The target is a glycosyl transferase family 28 C-terminal domain-containing protein.

Target sequence: MIFVTVGSQMAFDRLIRAVDQWAAARIDRVDVLAQVGQGAYATKAIRTVHSLTPAQFRQACEDADVVVAHAGMGSVLTALELGRPIVLLPRRGELQETRNDHQLATARWLATRQGVLVAEHEDQLAGLIEKALVLRAAPMAISSQASATLLGALDQFIAGGLA

Starting minibinder sequence: SLSPEEEYLEDLFDFFRDVKKYLREEFGLDLRDSEAYDKLIKNPKILKRMKKLGIYNEDDFEDYFGF

Co-folded model of the target and the binder:
Amino acid sequence: MIFVTVGSQMAFDRLIRAVDQWAAARIDRVDVLAQVGQGAYATKAIRTVHSLTPAQFRQACEDADVVVAHAGMGSVLTALELGRPIVLLPRRGELQETRNDHQLATARWLATRQGVLVAEHEDQLAGLIEKALVLRAAPMAISSQASATLLGALDQFIAGGLA
Amino acid sequence: SLSPEEEYLEDLFDFFRDVKKYLREEFGLDLRDSEAYDKLIKNPKILKRMKKLGIYNEDDFEDYFGF
């Protein structure tokens, strides 16, 4: 399953449309659940919900092979804690998707981390989702340790970047 | 060395990791819970860190956390 989340505040139809178009174009059936918030785009190939409780959100991440999200810290932290690859599309202030460009800077910084793939434009989403599915399917014999090690390696990578 | 922006983002990441743990351990809450922000601002040390990071209200908190 692929879990898509846009957060709770503003519509992010640019993300939802791109994922829906990708899912519709696949020859193979793919199961996608998208939390769309205030979104108005009518999907053709993916399932949608408006909102999730915190428990439902964590369960959706646990059920997911790949998470696709806006560049929010909460979504990233949850996905990395669970050892799920995450593909980010940052909200853009110039597109009236957010009040500022904090997500773009956050996404660019996060792009240096293992398990995080960043699409600066929605046209990149299809390729990055496919790449994330391959990463998820790799031999994950260390996946439970890798989740804890990944979080620790991200902290050490930041510190090691001082060298 | 980290740029000032990279240092800020590292501090922001560490902040959310720390408060996620704090909320879970002290209140059994997750960051997505509606009570989370109100619990955080009642802790003076956490409130001071939030102000230093430019998180002045619940809208700022949600913008950076991105629920």

All structures and effects on binding described here are computed predictions, not laboratory measurements.

## Variant 1: E5K+L9Q

Due to E5K+L9Q, the predicted interaction is greatly reinforced. Both swaps lie in the binder's first helix. L9 rests against target T106 and W109, whereas Q9 lies against A105 and W109 and hydrogen bonds to T106. Binder E5 only grazes target A105, and K5 has no lasting contact. Binder F13 also picks up target L80 and R113.

Glutamine looks like the larger contributor, since it can both pack and pair with a hydroxyl, but the swaps are not tested separately. This variant becomes the parent sequence.

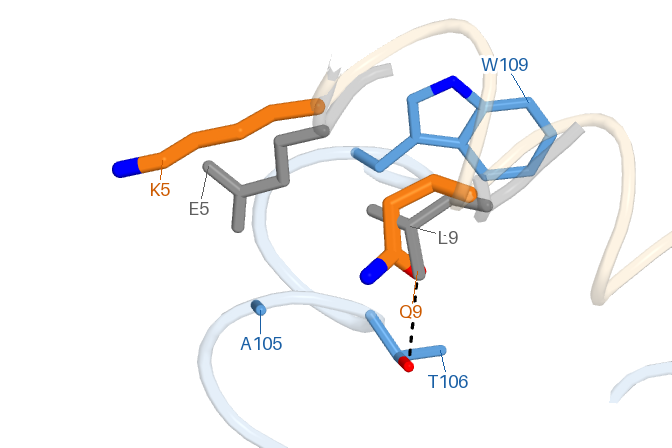
L9Q and E5K, with old side chains in gray, new ones in orange, and target A105, T106 and W109 in blue. Only one of the repeated predictions is pictured each time, with dashes for its possible hydrogen bonds; the text counts only contacts that most of the models share.

## Variant 2: D59I

In the D59I variant, modelled recognition of the target is essentially intact. D59, in binder helix 4, has a backbone hydrogen bond with target R99, which isoleucine merely brushes. A new hydrogen bond from binder D63 to target T98 may offset the loss. The parent sequence stays as it is.

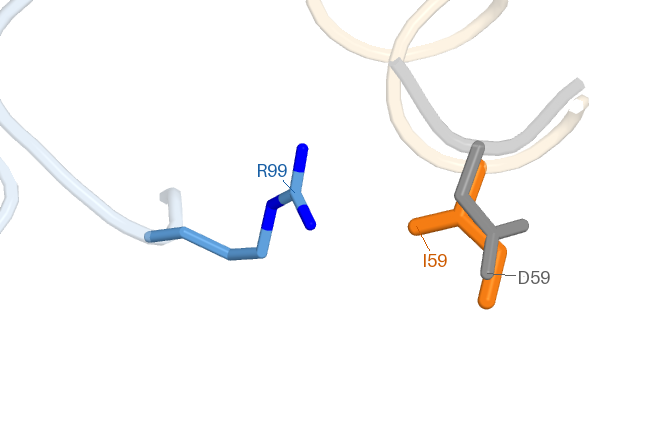
D59I beside target R99.

## Variant 3: D63Y

The prediction for D63Y is a setback. In helix 4, D63 forms a salt bridge with target R99. Tyrosine still leans on R99, reaches target H102 and hydrogen bonds to N100, but these additions apparently cannot replace a negative charge beside the arginine. The swap is dropped.

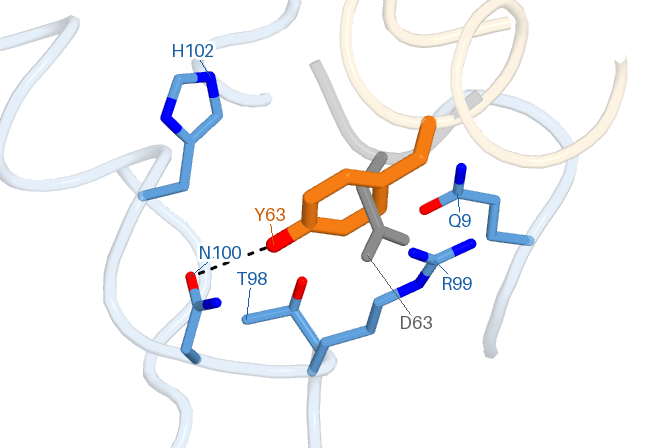
D63Y among target Q9, T98, R99, N100 and H102.

## Variant 4: Q9L+G66E

With Q9L+G66E, the binder's predicted affinity falls sharply. Leucine keeps target W109 but gives up A105 and the hydrogen bond to T106. In the binder's tail, E66 trades glycine's backbone hydrogen bond with target H70 for bonds to H102 and Q103.

Nearby, binder D60 loses its salt bridge to target R99, and binder Y64 its backbone bond to target M73, suggesting that the larger residue displaces the end of helix 4. Either swap could be responsible for the decline, and neither is kept.

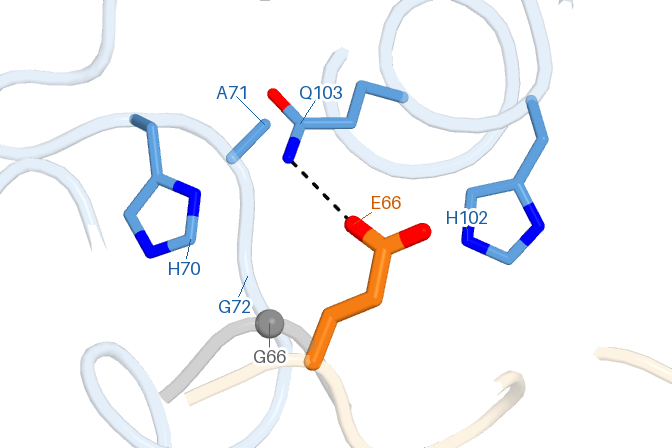
G66E near target H70, H102 and Q103.

## Variant 5: Y64M+G66R

Consider Y64M+G66R, which is expected to worsen binding greatly. In the parent sequence, Y64 sets its ring against target H102 and bonds backbone to backbone with target M73, while G66 bonds to target H70. The variant cannot be placed reliably, so its contacts are unknown. Removing the ring and crowding the tail are both plausible causes, and the pair is discarded.

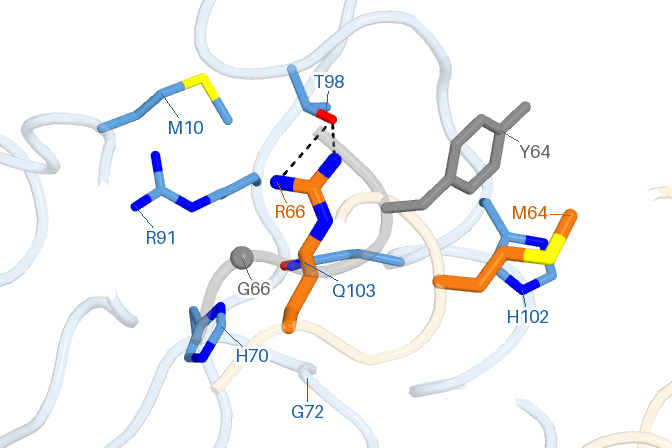
Y64M and G66R, with target residues including H70, G72 and H102.

## Variant 6: S1G+Q9L

Due to S1G+Q9L, the modelled interaction is severely undermined, and no dependable bound arrangement emerges. Binder S1 has no stable contact to lose, whereas Q9 engages target A105, T106 and W109. Suspicion therefore falls on the leucine, although an effect of S1G is not excluded. The parent sequence stands.

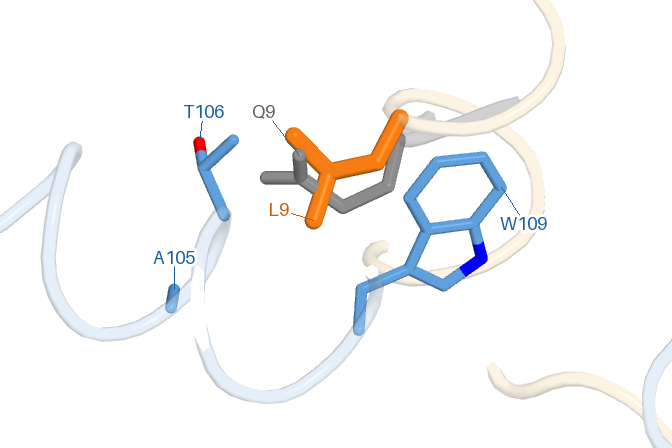
Q9L beside target A105, T106 and W109.

## Variant 7: Y64A

In the Y64A variant, predicted recognition is far poorer, with no trustworthy placement on the target. Alanine could in principle keep the backbone bond to target M73, but it cannot cover target H102 as tyrosine does. This single swap suggests that the ring helps seat helix 4, which also fits the result for Y64M+G66R. Y64 is retained.

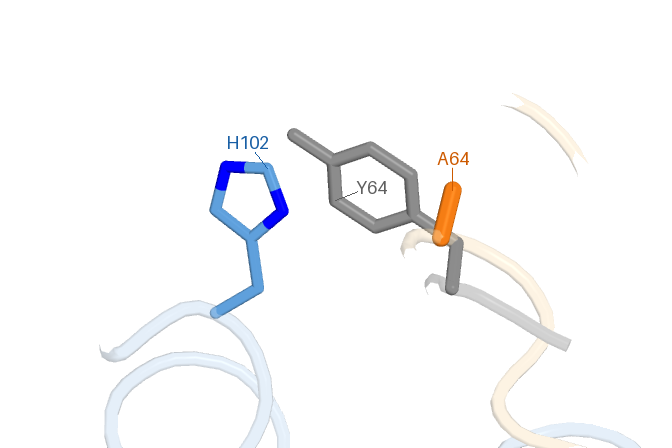
Y64A next to target H102.

## Variant 8: R17K+F67L

The prediction for R17K+F67L is a neutral change. In helix 1, lysine preserves both arginine's charge and its contact with target L77. At the binder's C-terminus, F67 skims a patch that includes target G7, S8 and H70, while L67 makes a backbone hydrogen bond with S8. Binder R32 also gains contact with target G74. The terminal ring seems dispensable, but neither swap is carried forward.

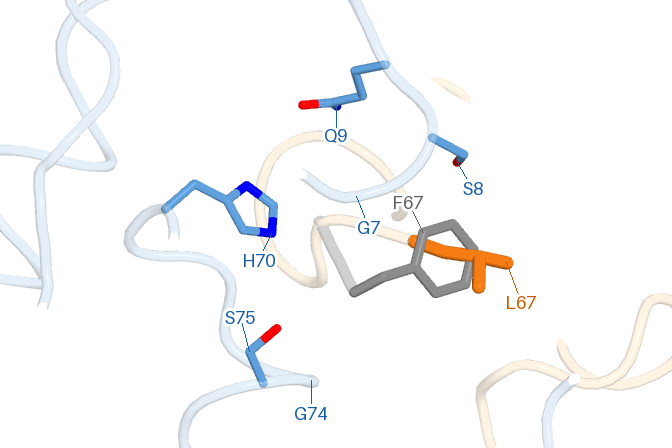
F67L near target G7, S8, Q9 and H70.

## Variant 9: Q9N

With Q9N, computed affinity falls steeply. Asparagine has the same amide on a side chain one carbon shorter. It still touches target W109 but no longer reaches A105 or T106, so length appears to matter as well as polarity. Farther away, target R99 loses its salt bridge with binder D60 and its packing with binder D63. The parent sequence keeps glutamine.

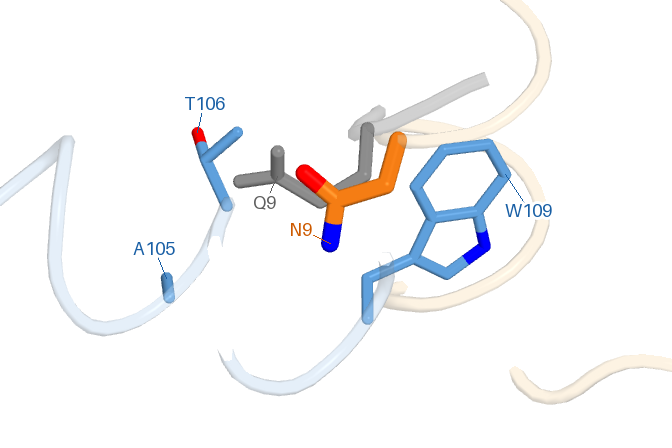
Q9N facing target A105, T106 and W109.

## Variant 10: G66S

Consider G66S, which tends to worsen binding in the model. The backbone hydrogen bond to target H70 disappears, leaving serine in only glancing contact with target S8 and H70. The variants with glutamate or arginine here also fare worse, so the tail may need glycine's small size or backbone freedom. G66 stays.

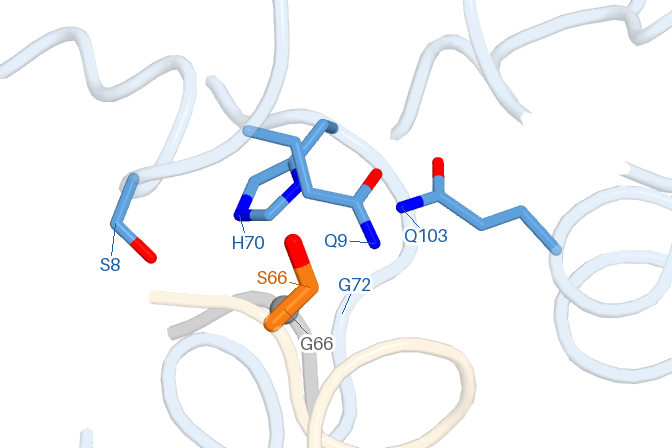
G66S near target S8, H70 and G72.

## Variant 11: M50F

Due to M50F, the predicted interaction is badly weakened, and the binder finds no reliable position. M50 lies in helix 3 and has no persistent contact with the target, so the contacts do not explain this result. A rigid ring might disturb the binder's own packing. The swap is set aside.

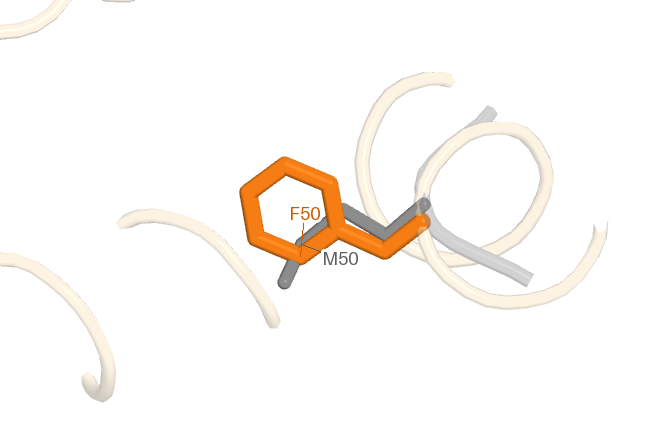
M50F overlaid on the parent sequence's pose, with no target residue near enough to draw.

## Variant 12: E10V+D30K

In the E10V+D30K variant, modelled recognition is much poorer, and the bound geometry is uncertain. In the parent sequence, E10 in helix 1 lies against target W109, and loop residue D30 against target P54. Valine is shorter and less suited to a helix, while lysine reverses a charge. Either could do the damage, and both are left out.

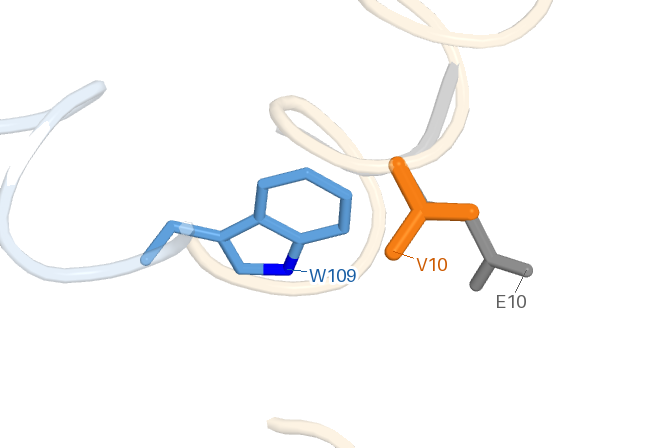
E10V beside target W109, overlaid on the parent sequence's pose.

## Variant 13: E6S

For E6S, the computed verdict is little change. E6, early in helix 1, has only a faint contact with target W109. Serine hydrogen bonds to that residue through both backbone and side chain, yet brings no clear benefit, perhaps because water competes for such bonds at the interface's edge. The parent sequence is unchanged.

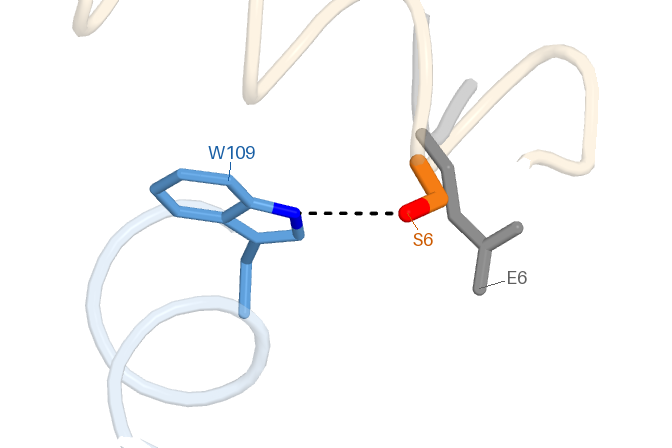
E6S next to target W109.

## Variant 14: F16Y+D30H

With F16Y+D30H, expected affinity drops a long way, and no convincing complex is modelled. F16 in helix 1 normally sits against target M73, a nonpolar contact where an added hydroxyl could be costly to bury. D30H alters the loop residue touching target P54. Both variants that replace D30 fare badly, so tyrosine cannot take the blame alone. Neither swap is adopted.

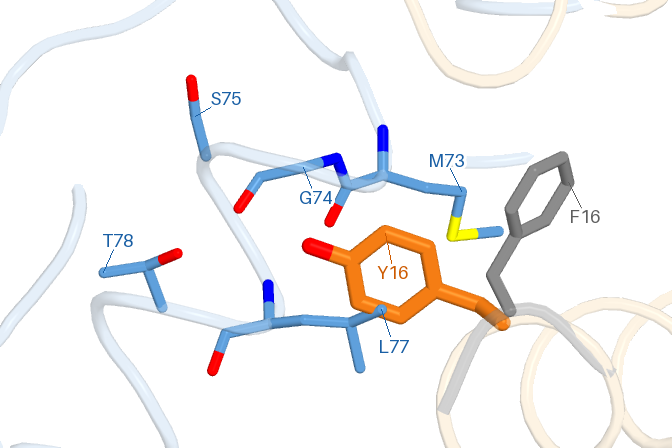
F16Y near target M73, G74 and L77, overlaid on the parent sequence's pose.

## Variant 15: D59E+F67V

Consider D59E+F67V, which is predicted to improve binding. Where D59 has a backbone hydrogen bond with target R99, the longer E59 lies along the arginine and forms a salt bridge. V67 replaces the ring's loose contacts with a backbone-to-backbone bond to target S8, while binder F65 stops packing against target M73. The gain could come from charge pairing, a better seated tail, or both. This variant becomes the parent sequence.

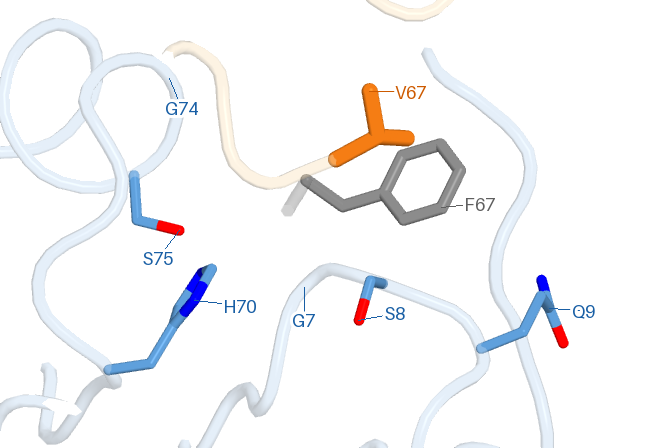
F67V beside target G7, S8, Q9 and H70.

## Variant 16: F65V

Due to F65V, the modelled interaction is strengthened. At the end of helix 4, valine keeps the backbone hydrogen bonds with target M73 and G74 but gives up the ring's packing against G74. Binder G66 and V67 also lose their bonds to target H70 and S8, respectively. These losses do not explain the gain, though a smaller side chain may fit more easily so close to the target backbone. V65 joins the parent sequence.

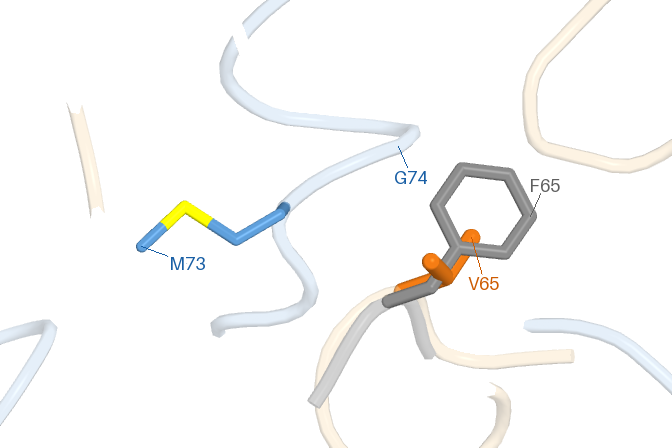
F65V against target M73 and G74.

## Variant 17: E6D+R32F

In the E6D+R32F variant, predicted recognition is better. Binder loop residue R32 rests on target F57, and phenylalanine extends that contact to P54 and G74, a largely nonpolar surface suited to a flat ring. D6 settles against target W109, which E6 only grazes.

Hydrogen bonds also form from binder E62, D63 and G66 to target Q9, N100 and H70, respectively, while D63 loses its salt bridge to target R99. The two contributions cannot be separated, and both swaps enter the parent sequence.

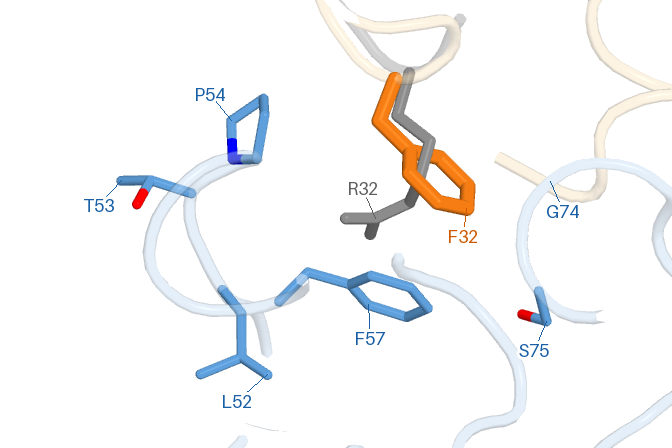
R32F among target residues including P54, F57 and G74.

## Variant 18: F32L+D33Y

The prediction for F32L+D33Y is a major setback. Leucine touches target M73 and G74 but leaves P54 and F57. Its loop neighbour Y33 contacts target P54, as D33 does. Binder D63 regains the salt bridge to target R99 but loses its bonds to T98 and H102, and binder E62 releases target Q9. Lost aromatic packing is a plausible cause, as is the changed size and charge at position 33. The pair is dropped.

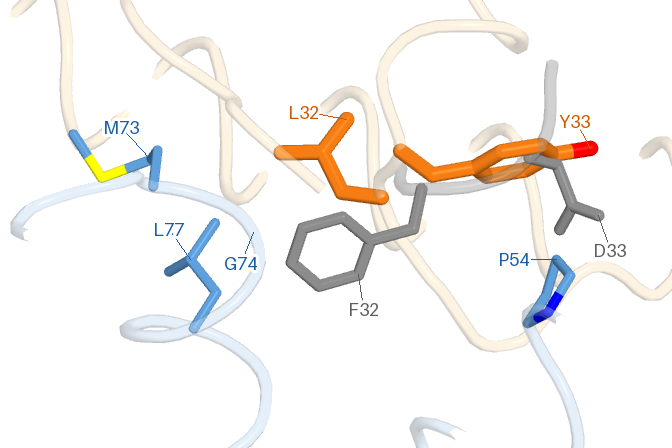
F32L and D33Y near target P54, M73, G74 and L77, with the old binder overlaid on the new pose.

## Variant 19: Q9L+K20N

With Q9L+K20N, predicted affinity falls. K20 in helix 1 forms a salt bridge with target E81 and lies against L77, despite the like charge of target R58 nearby. Asparagine keeps none of these contacts, although binder R17 now reaches target L77.

At binder position 9, both residues contact target A105 and W109, and glutamine shows no T106 bond in this parent sequence. The contacts thus point toward K20N, but every variant containing Q9L fares worse, so both may contribute. Neither is kept.

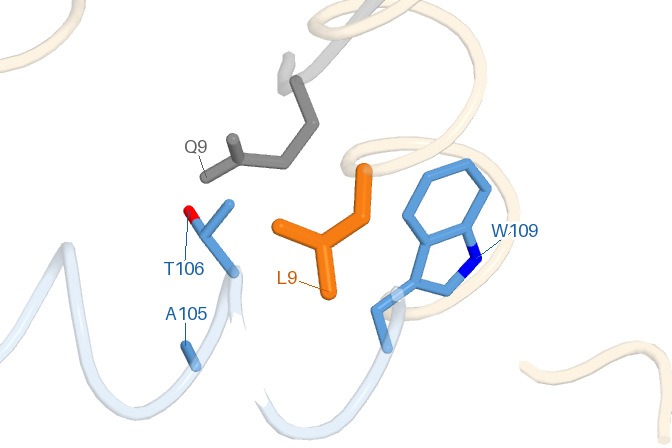
Q9L alongside target A105, T106 and W109.

## What the target wants from a binder

The best design overall is variant 17, which carries E5K+E6D+L9Q+R32F+D59E+F65V+F67V and is predicted, with a confidently modelled interface, to bind far better than the start.

Final sequence: SLSPKDEYQEDLFDFFRDVKKYLREEFGLDLFDSEAYDKLIKNPKILKRMKKLGIYNEEDFEDYVGV

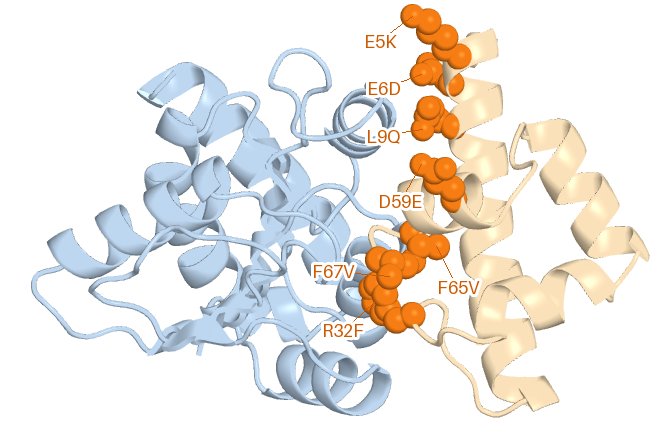
The final complex, with the target in pale blue, the binder in pale orange, and side chains that differ from the start as orange spheres.

Along binder helix 1, the predictions favor nonpolar cover for the target's helices: L12 and F16 on target M73, and F13 across target M73, L77, L80, W109, L110 and R113. Binder position 9, beside target A105 and W109, does best as glutamine, and a long positive side chain at position 20 pairs with target E81. In the binder loop, the favored design places an aromatic ring at position 32 over target P54, F57 and G74.

Around helix 4, the predictions favor acidic residues at binder positions 59 and 60 for target R99, aspartate at 63 for the polar patch around target T98 and N100, and tyrosine at 64 against target H102. The backbone at binder positions 64 and 65 grips the target at M73 and G74, and the best tail continues compactly with V65, G66 and V67.

Binder positions 6, 17, 59 and 67 tolerate some variation. The predictions argue against shortening binder Q9, putting a ring in place of D63, removing the Y64 ring, or giving G66 a side chain. They also disfavor phenylalanine at binder position 50, even though M50 has no steady contact with the target. Swaps at binder E10, F16, D30 and D33 call for caution, though the evidence there comes only from paired changes.